The target, a PilZ domain-containing protein: MEHRLSKRIPGRVSLLVFKRGMPVATGLVQDASRRGVFVATDYDDVKLNQTVELELYYPDRTMESLRRLKAHVVRKSEQGIGLDFDMVENDALCIAHLLQWLQQHPKAQRHYSPMH

The starting antibody Fv: VH: QVQLVESGGGVVRPGRSLRLSCAASGFSFSKTPMNWVRQAPGKGLEWVAYILNQGDVKYYRDSVKGRFTISRDDSKNTLYLQMNSLRTEDTAVYYCARLNTSYSESNPDLNAIDVWGLGTTVTVSS VL: DIVMTQSPLSLSVTPGEPASISCRSSQSLVSGDGDNGLDWYLQKPGHSPQLLIYLASNRFSGVPDRFSGSGSGTEYTLKISRVEAEDVGVYYCMQMFQLPPTFGQGTKLEIK

Modelled complex:
Amino acid sequence: MEHRLSKRIPGRVSLLVFKRGMPVATGLVQDASRRGVFVATDYDDVKLNQTVELELYYPDRTMESLRRLKAHVVRKSEQGIGLDFDMVENDALCIAHLLQWLQQHPKAQRHYSPMH
Amino acid sequence: QVQLVESGGGVVRPGRSLRLSCAASGFSFSKTPMNWVRQAPGKGLEWVAYILNQGDVKYYRDSVKGRFTISRDDSKNTLYLQMNSLRTEDTAVYYCARLNTSYSESNPDLNAIDVWGLGTTVTVSS
Amino acid sequence: DIVMTQSPLSLSVTPGEPASISCRSSQSLVSGDGDNGLDWYLQKPGHSPQLLIYLASNRFSGVPDRFSGSGSGTEYTLKISRVEAEDVGVYYCMQMFQLPPTFGQGTKLEIK
């Protein structure tokens, strides 16, 4: 049985959502795990299982090569979109950097469950 | 019905400025990414600038970067292009155009510029 | 930047006959979902451009079914099965696969 970090780490990271290579919306990471990410956004022109790309904007902006993630849409809600990294190609360092950033900046942390 | 109407074109000398406006109606402008596209006399189409809905995310073709500023006023449903330090090669018809990424039964996977304005002519000559 | 190359640049067609226009991209336009980020436009004389085909093969609402698009990767084709007088104008392919969006040079279609 695979052992994974199941806990979602809350935080705040600004981002752009790319659909088919074009930036289409702004958003905010509200939590993430090794499996996925929840993005707060008003953008709802996505379909379940559609692949999107996220361009993350860390306040320090030190690592451009670590700022791009691919994910597919697993959930839509009024608060945003739930995204899953499974079955898409990502540099493992990009996901690890996001999780490390969220853990290191707990003042943005909030009390809520992982994606609904 | 969806409509885009440009204005503010004219004849100016090199180095001067013009501000183009594009009035939008018939759709949710504040949720819609917008483009400027130009066409020099007798030439093809050339993308100029792009702005996302909600905020200051903007992109420019290299040849206008630093001289042109795209902006929007969502309360007035209006897109703008501020053109400074104009050059003769900026002479063109300028089109306002929307990027439509929404689903509809008629166009179920639309992700394209689907509506163009009428254009406004900018002539830069000495 | 992705270079879009159209061929031919000019085309003269007898009414009722088919027409075919090619577009090549300098790199693949295939997205992670398998979609082809290539659109086709018609600019009739004296008018602004109008969308014909999006994502290589989807006909935009209101476009006659004599227009069709095909292709994948770096090579795309627009076909008109029976050219009509109203089809006169300049046809452009365009990629919106990555910034900056770029157009082909245009193909002028005329009636013989």
């Amino acid at each position: 049985m695979e052992h994974r970090l199941s806990k979602r780490i809350p935080g705040r990271v600004s981002l752009l959502v790319f659909k088919r290579g074009m930036p289409v919306a702004t958003g905010l990471v509200q939590d993430a795990s090794r499996r996925g990410v929840f993005v707060a956004t008003d953008y709802d022109d996505v379909k379940l299982n559609q692949t999107v790309e996220l361009e993350l904007y860390y306040p320090d902006r030190t690592m451009e090569s670590l700022r791009r993630l691919k994910a597919h849409v697993v959930r839509k809600s009024e608060q945003g979109i739930g995204l899953d990294f499974d079955m898409v190609e990502n540099d493992a360092l990009c996901i690890a950097h996001l999780l490390q950033w969220l853990q290191q900046h707990p003042k943005a942390q909030r009390h809520y469950s992982p994606m609904h | 019905q969806v409509q885009l109407v440009e204005s503010g074109g004219g004849v100016v000398r090199p180095g001067r400025s013009l501000r183009l406006s594009c009035a939008a109606s018939g759709f949710s402008f504040s949720k819609t990414p917008m483009n400027w596209v130009r066409q020099a006399p007798g030439k093809g189409l050339e993308w100029v600038a792009y702005i996302l809905n909600q905020g200051d995310v903007k992109y420019y073709r290299d040849s206008v970067k630093g001289r042109f500023t795209i902006s929007r006023d969502d309360s007035k449903n209006t897109l703008y292009l501020q053109m400074n330090s104009l050059r003769t090669e900026d002479t063109a018809v300028y089109y306002c155009a929307r990027l439509n990424t929404s689903y509809s039964e008629s166009n179920p996977d639309l992700n394209a510029i689907d509506v163009w304005g009428l254009g406004t002519t900018v002539t830069v000559s000495s | 930047d992705i270079v879009m190359t159209q061929s031919p640049l000019s085309l003269s067609v007898t009414p009722g006959e088919p027409a075919s226009i090619s577009c090549r991209s300098s790199q693949s336009l295939v997205s992670g979902d398998g979609d082809n980020g290539l659109d086709w436009y018609l600019q009739k004389p004296g008018h602004s451009p109008q969308l014909l085909i999006y994502l290589a093969s989807n006909r935009f609402s209101g476009v006659p079914d004599r227009f069709s698009g095909s292709g994948s990767g770096t090579e795309y084709t627009l076909k008109i099965s029976r050219v009509e007088a109203e089809d006169v104008g300049v046809y452009y392919c365009m990629q919106m696969f990555q910034l900056p969006p770029t157009f082909g040079q245009g193909t002028k279609l005329e009636i013989k």

Binder residues carry the prefix H: (heavy chain) or L: (light chain), and target residues have none. Numbering is sequential along each chain, not by an antibody scheme. Nothing here was measured: every structure and outcome is a prediction.

The site centered on the target's Lys19 to Thr26, where strands meet in a loop at Arg20 and Gly21. H:Tyr50, H:Leu52, H:Tyr59, L:Met96 and L:Leu99 covered the nonpolar stretch from Met22 to Ala25. Arg20 lay against H:Asn111 and L:Leu55 and formed a salt bridge with L:Asp35. CDR-H3 made polar contacts with Tyr43, Asp45 and Lys47, while CDR-L1 reached Thr51. Each mutation was made on the best design so far, called the template.

## Trial 1: L:Phe97 to Leu

L:Phe97 in CDR-L3, which grazed Arg20, Gly21 and Met22, was changed to Leu. The variant showed essentially unchanged predicted binding and was not kept. Leucine still brushed Arg20 and Gly21, suggesting that the ring contributed little in this template.

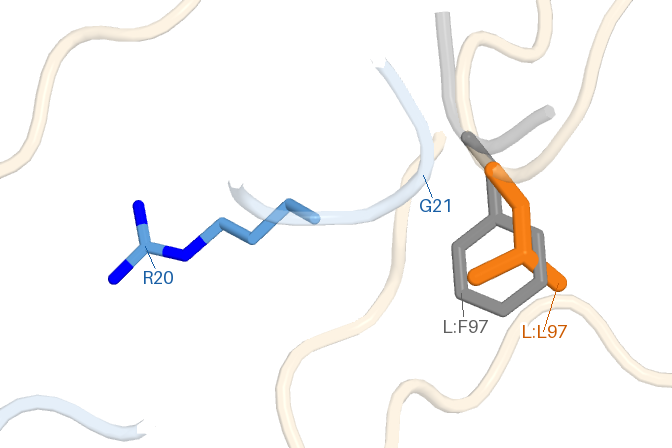
L:Phe97 (gray) to Leu (orange), with the target's Arg20 and Gly21 in blue. The close-ups each come from a single predicted structure, whose polar contacts are dashed; the text goes by what most predictions agree on, which may be fewer bonds.

## Trial 2: L:Leu55 to Phe

L:Leu55 in CDR-L2 rested against Arg20. With Phe there, the design ranked alongside the template as a predicted binder, so Leu stayed. The ring also lay against Arg20, and the backbone of H:Asp109 gained a hydrogen bond to that arginine. Either nonpolar side chain seemed adequate.

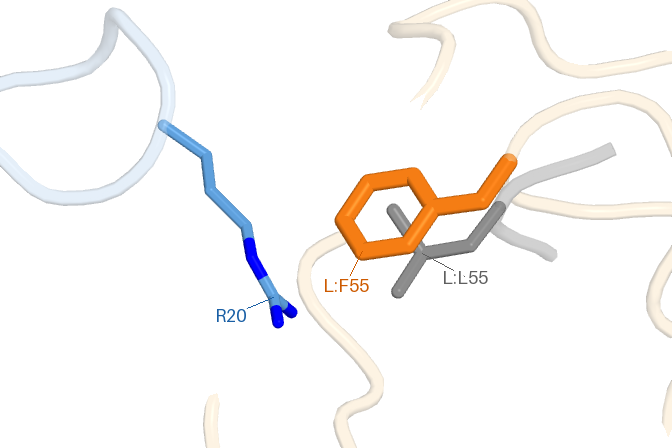
L:Leu55 to Phe, shown with Arg20.

## Trial 3: L:Asp33 to Leu

Leu replaced L:Asp33 in CDR-L1, which touched Thr51 and hydrogen-bonded to it. The predicted consequence was preserved binding, and the template stood. Leucine kept the packing without the bond, while H:Asp109 gained a hydrogen bond to Gln50 that may have offset the loss.

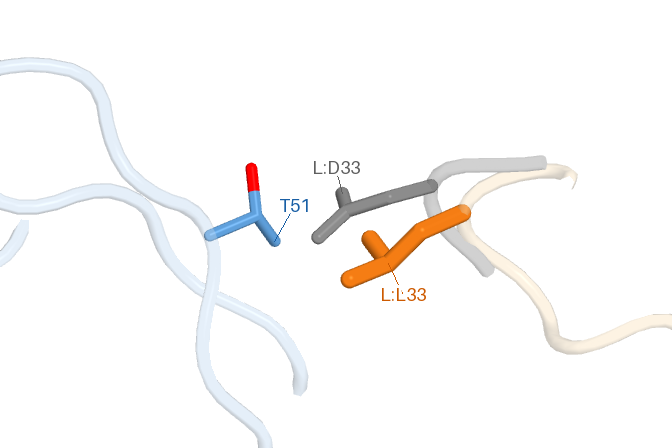
L:Asp33 to Leu beside Thr51, with the old binder laid onto the new pose.

## Trial 4: L:Gly32 to Asp

L:Gly32 in CDR-L1 had no lasting contact with the target. When Asp was modeled there, the complex was stabilized, and this variant became the template. The new side chain lay against Thr51 and Lys70 and formed a salt bridge with the lysine. The gain probably came from placing a negative charge beside a positive one that glycine could not engage.

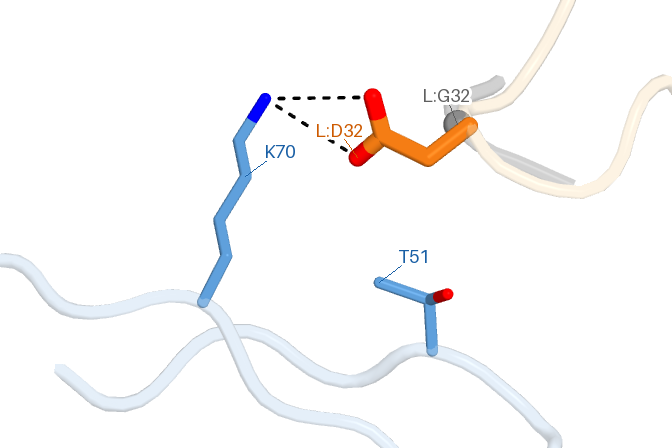
L:Gly32 to Asp, shown with Thr51 and Lys70.

## Trial 5: H:Ser28 to Thr

H:Ser28 in CDR-H1, which did not engage the target, was changed to Thr. The variant showed about the same predicted binding and was set aside. Threonine also stayed clear of the target, so its extra methyl group presumably had nothing to cover.

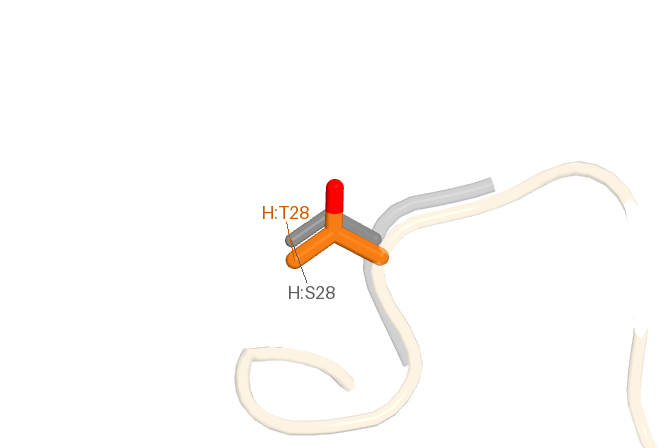
H:Ser28 to Thr, with no target residue near enough to draw.

## Trial 6: L:Asp33 to Thr

L:Asp33 now rested on Thr51 and hydrogen-bonded to its backbone and side chain. With Thr in its place, the design ranked below the template in predicted binding and was dropped.

Threonine kept only the packing, and L:Asp32 no longer lay against Thr51. Farther away, Arg20 switched its salt bridge from L:Asp35 to L:Asp39, H:Thr101 gained contact with Val24, and H:Asn111 bonded to the Lys19 backbone. Leu had given up hydrogen bonding at no apparent cost, but before L:Asp32 was present. L:Asp33 may therefore matter more when it has that neighbor to hold in position.

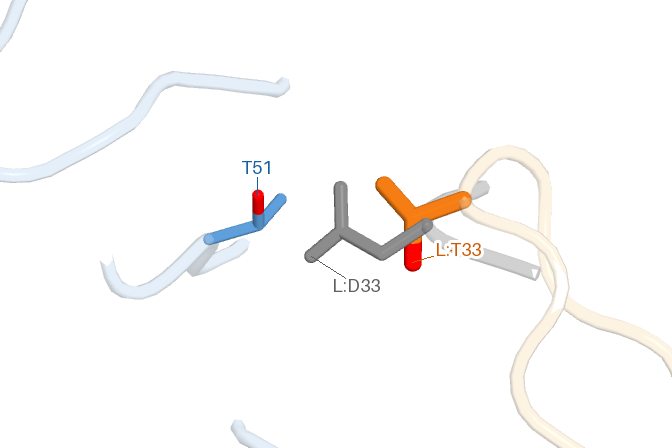
L:Asp33 to Thr beside Thr51, with the old binder superimposed on the new pose.

## Trial 7: H:Ser102 to Lys

Lys replaced H:Ser102 in CDR-H3, which only skimmed Asp45. The computed consequence was preserved binding, leaving the template as it was. Lysine leaned on Asp45 without forming a salt bridge, which may explain why the opposite charges brought no clear benefit.

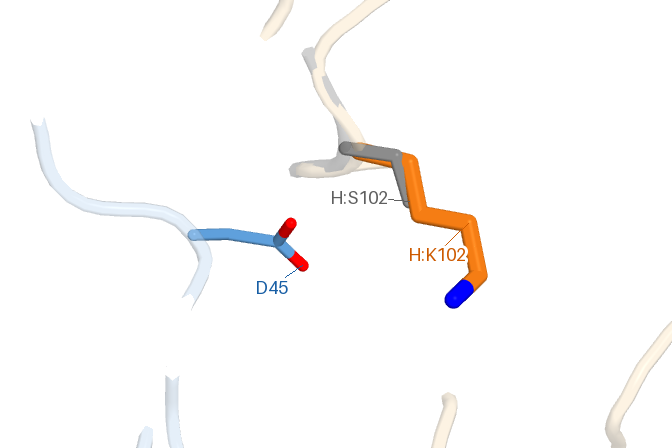
H:Ser102 to Lys, shown with Asp45.

## Trial 8: L:Gly37 to Val

L:Gly37 in CDR-L1 made no persistent target contact. When Val was modeled there, the complex was stabilized, and the mutation joined L:Asp32 in the template. Valine packed against Arg20, as H:Asn111 and L:Phe97 now did too, and H:Ser102 gained a hydrogen bond to Asp45. Arginine offers a long aliphatic stem as well as a charge, and the small branched side chain probably filled a gap beside it.

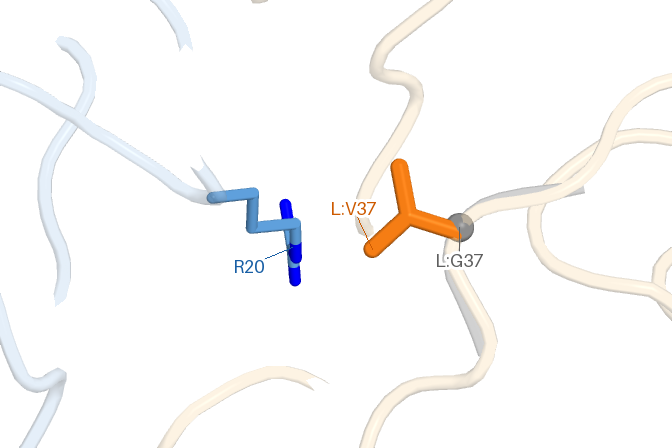
L:Gly37 to Val, shown with Arg20.

## Trial 9: H:Leu52 to Tyr

H:Leu52 in CDR-H2, which covered Pro23, Val24 and Ala25, was changed to Tyr. The variant showed greatly reduced predicted binding and was discarded.

Tyrosine touched Val24, Ala25 and Thr26 and hydrogen-bonded to the Val24 backbone, but no longer packed against Pro23. H:Gln54 lost its contact with Thr26, and H:Thr101 and H:Ser102 lost their bonds to Asp45. The ring was probably too bulky for this spot, disturbing more than its new bond could repay.

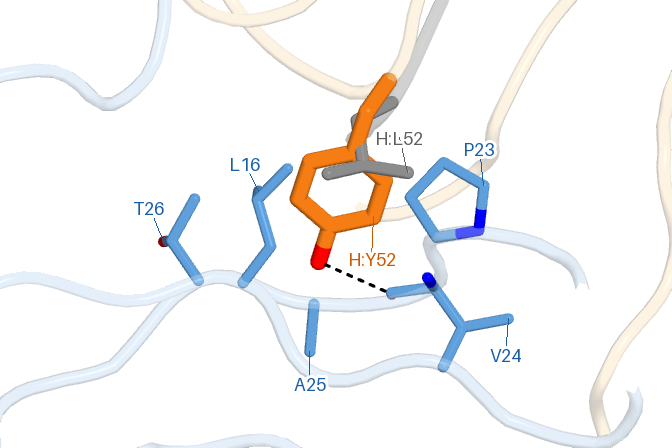
H:Leu52 to Tyr, shown with Leu16 and Pro23 through Thr26.

## Trial 10: H:Thr101 to His

H:Thr101 in CDR-H3 lay against Lys19 and hydrogen-bonded to Tyr43 and Asp45. With His there, the design ranked level with the template as a predicted binder, and Thr stayed. Histidine kept the Lys19 and Tyr43 contacts, reached Val24 and bonded through its backbone to Lys19, but lost the Asp45 bond. The trade appeared roughly even.

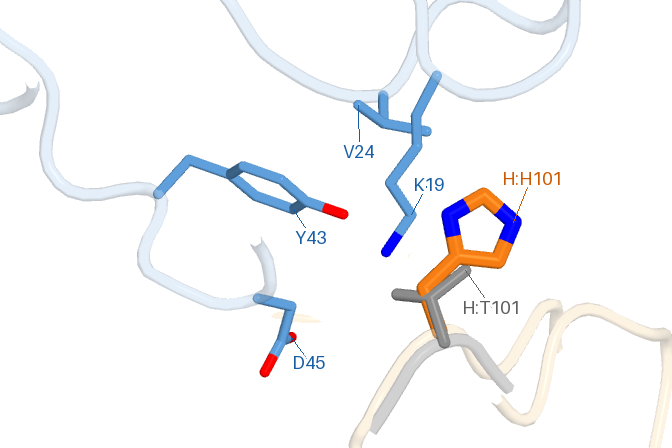
H:Thr101 to His, shown with Lys19, Val24, Tyr43 and Asp45.

## Trial 11: H:Ser102 to Gly

Gly replaced H:Ser102, which by now hydrogen-bonded to Asp45. The predicted consequence was preserved binding, and the mutation was not kept. Glycine bonded to Asp45 through its backbone, apparently standing in for the hydroxyl.

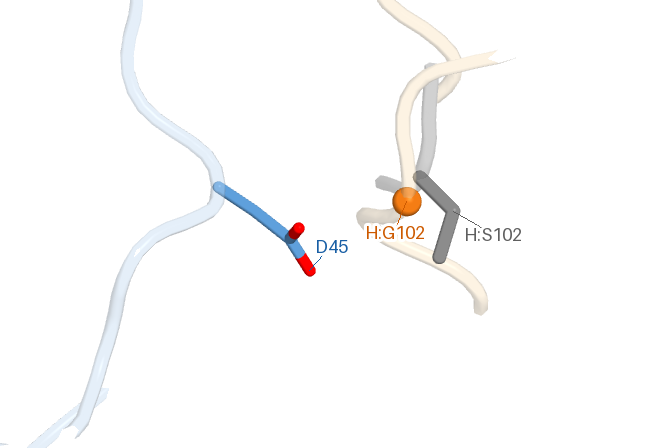
H:Ser102 to Gly, shown with Asp45.

## Trial 12: H:Ser28 to Thr

H:Ser28, still without a stable target contact, was again changed to Thr, now with L:Val37 present. The modeled complex was essentially unaffected, and Ser remained. As before, threonine did not engage the target.

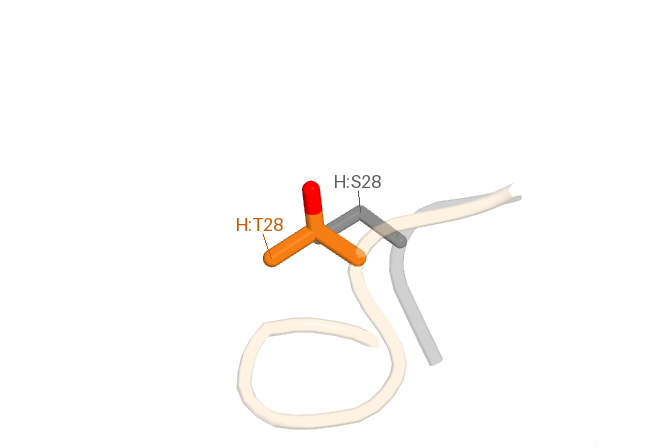
H:Ser28 to Thr, with no target residue within drawing range.

## Trial 13: H:Asn53 to Tyr

H:Asn53 in CDR-H2, in glancing contact with Val24, was changed to Tyr. The variant showed little change in predicted binding and was not carried forward. Tyrosine hydrogen-bonded to Asp42 and lay against Tyr43, but H:Thr101 lost its packing with Lys19 and H:Ser102 its bond to Asp45. These losses may have canceled the gains.

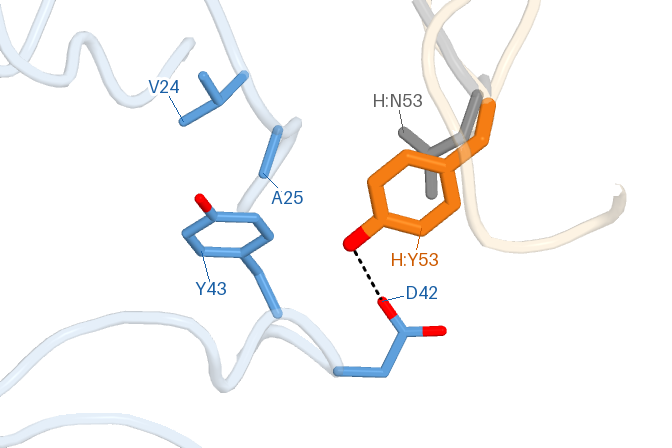
H:Asn53 to Tyr, shown with Val24, Ala25, Asp42 and Tyr43.

## Trial 14: L:Asp33 to Tyr

L:Asp33 touched Gln50 and Thr51 and retained its hydrogen bonds to Thr51. With Tyr there, the design ranked below the template in predicted binding, so Asp stayed.

Tyrosine kept only the Thr51 packing. H:Lys31 gained a salt bridge with Asp44 and H:Tyr103 met Lys47, but H:Thr101 slipped from Lys19 and H:Ser102 lost its Asp45 bond. As in trial 6, L:Asp32 stopped packing against Thr51, again suggesting that L:Asp33 supports its neighbor.

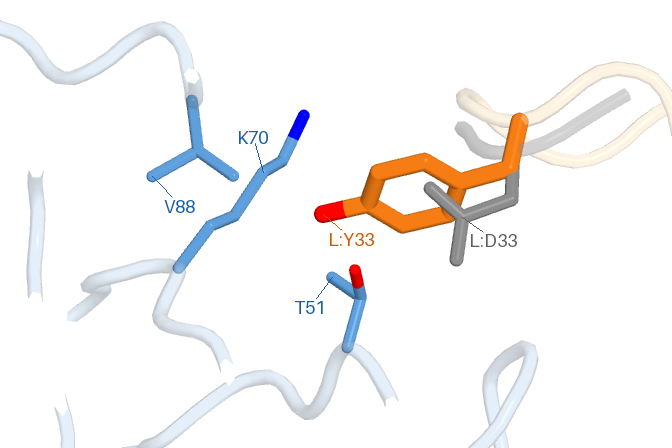
L:Asp33 to Tyr near Thr51, Lys70 and Val88, with the old binder overlaid on the new pose.

## Trial 15: H:Ser30 to Gly

Gly replaced H:Ser30 in CDR-H1, which had no regular target contact. The computed consequence was preserved binding, and the template stood. Glycine did not engage the target either. H:Gln54 lost its packing with Thr26 and L:Asp33 with Gln50, suggesting that those contacts mattered little.

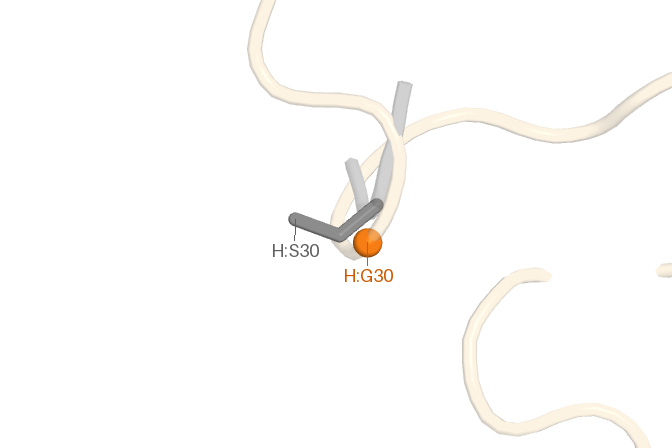
H:Ser30 to Gly, with no target residue close enough to show.

## The resulting design

The best design overall: VH: QVQLVESGGGVVRPGRSLRLSCAASGFSFSKTPMNWVRQAPGKGLEWVAYILNQGDVKYYRDSVKGRFTISRDDSKNTLYLQMNSLRTEDTAVYYCARLNTSYSESNPDLNAIDVWGLGTTVTVSS VL: DIVMTQSPLSLSVTPGEPASISCRSSQSLVSDDGDNVLDWYLQKPGHSPQLLIYLASNRFSGVPDRFSGSGSGTEYTLKISRVEAEDVGVYYCMQMFQLPPTFGQGTKLEIK

It carried L:Gly32 to Asp and L:Gly37 to Val, both in CDR-L1. It ranked far above the start in predicted binding, and its interface was modeled with confidence.

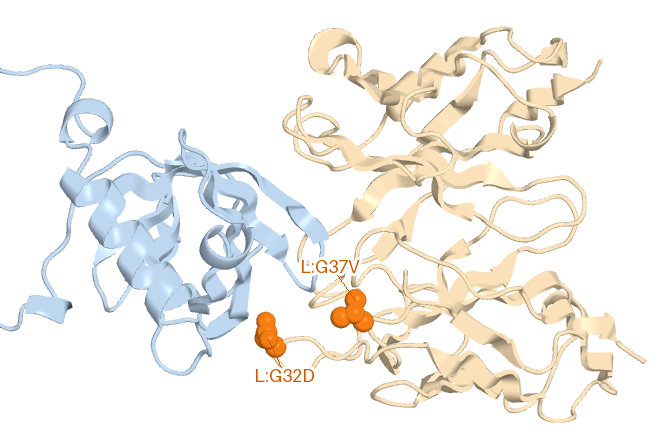
The final complex, with the target pale blue, the binder pale orange, and L:Asp32 and L:Val37 as orange spheres.

## What this target wants from a binder

The predictions favor surrounding Arg20 with nonpolar side chains (L:Val37, L:Leu55, L:Phe97) while acidic ones (L:Asp35, H:Asp109) meet its charge. They also favor L:Asp32 facing Lys70, with L:Asp33 beside it to hydrogen-bond to Thr51. Once L:Asp32 is present, they argue against replacing L:Asp33 with Thr or Tyr.

Along Met22 to Ala25, the models favor close nonpolar cover, with H:Leu52 kept instead of a bulkier Tyr. H:Tyr50, H:Tyr59, L:Met96 and L:Leu99 shared this surface but were never varied. Tyr43 and Asp45 took hydrogen-bonding partners from CDR-H3, with some latitude: H:Thr101 tolerated His, and H:Ser102 tolerated Lys or Gly. The predictions offer little reason to alter H:Ser28 or H:Ser30, or to add a large side chain whose new contacts come at the expense of existing ones.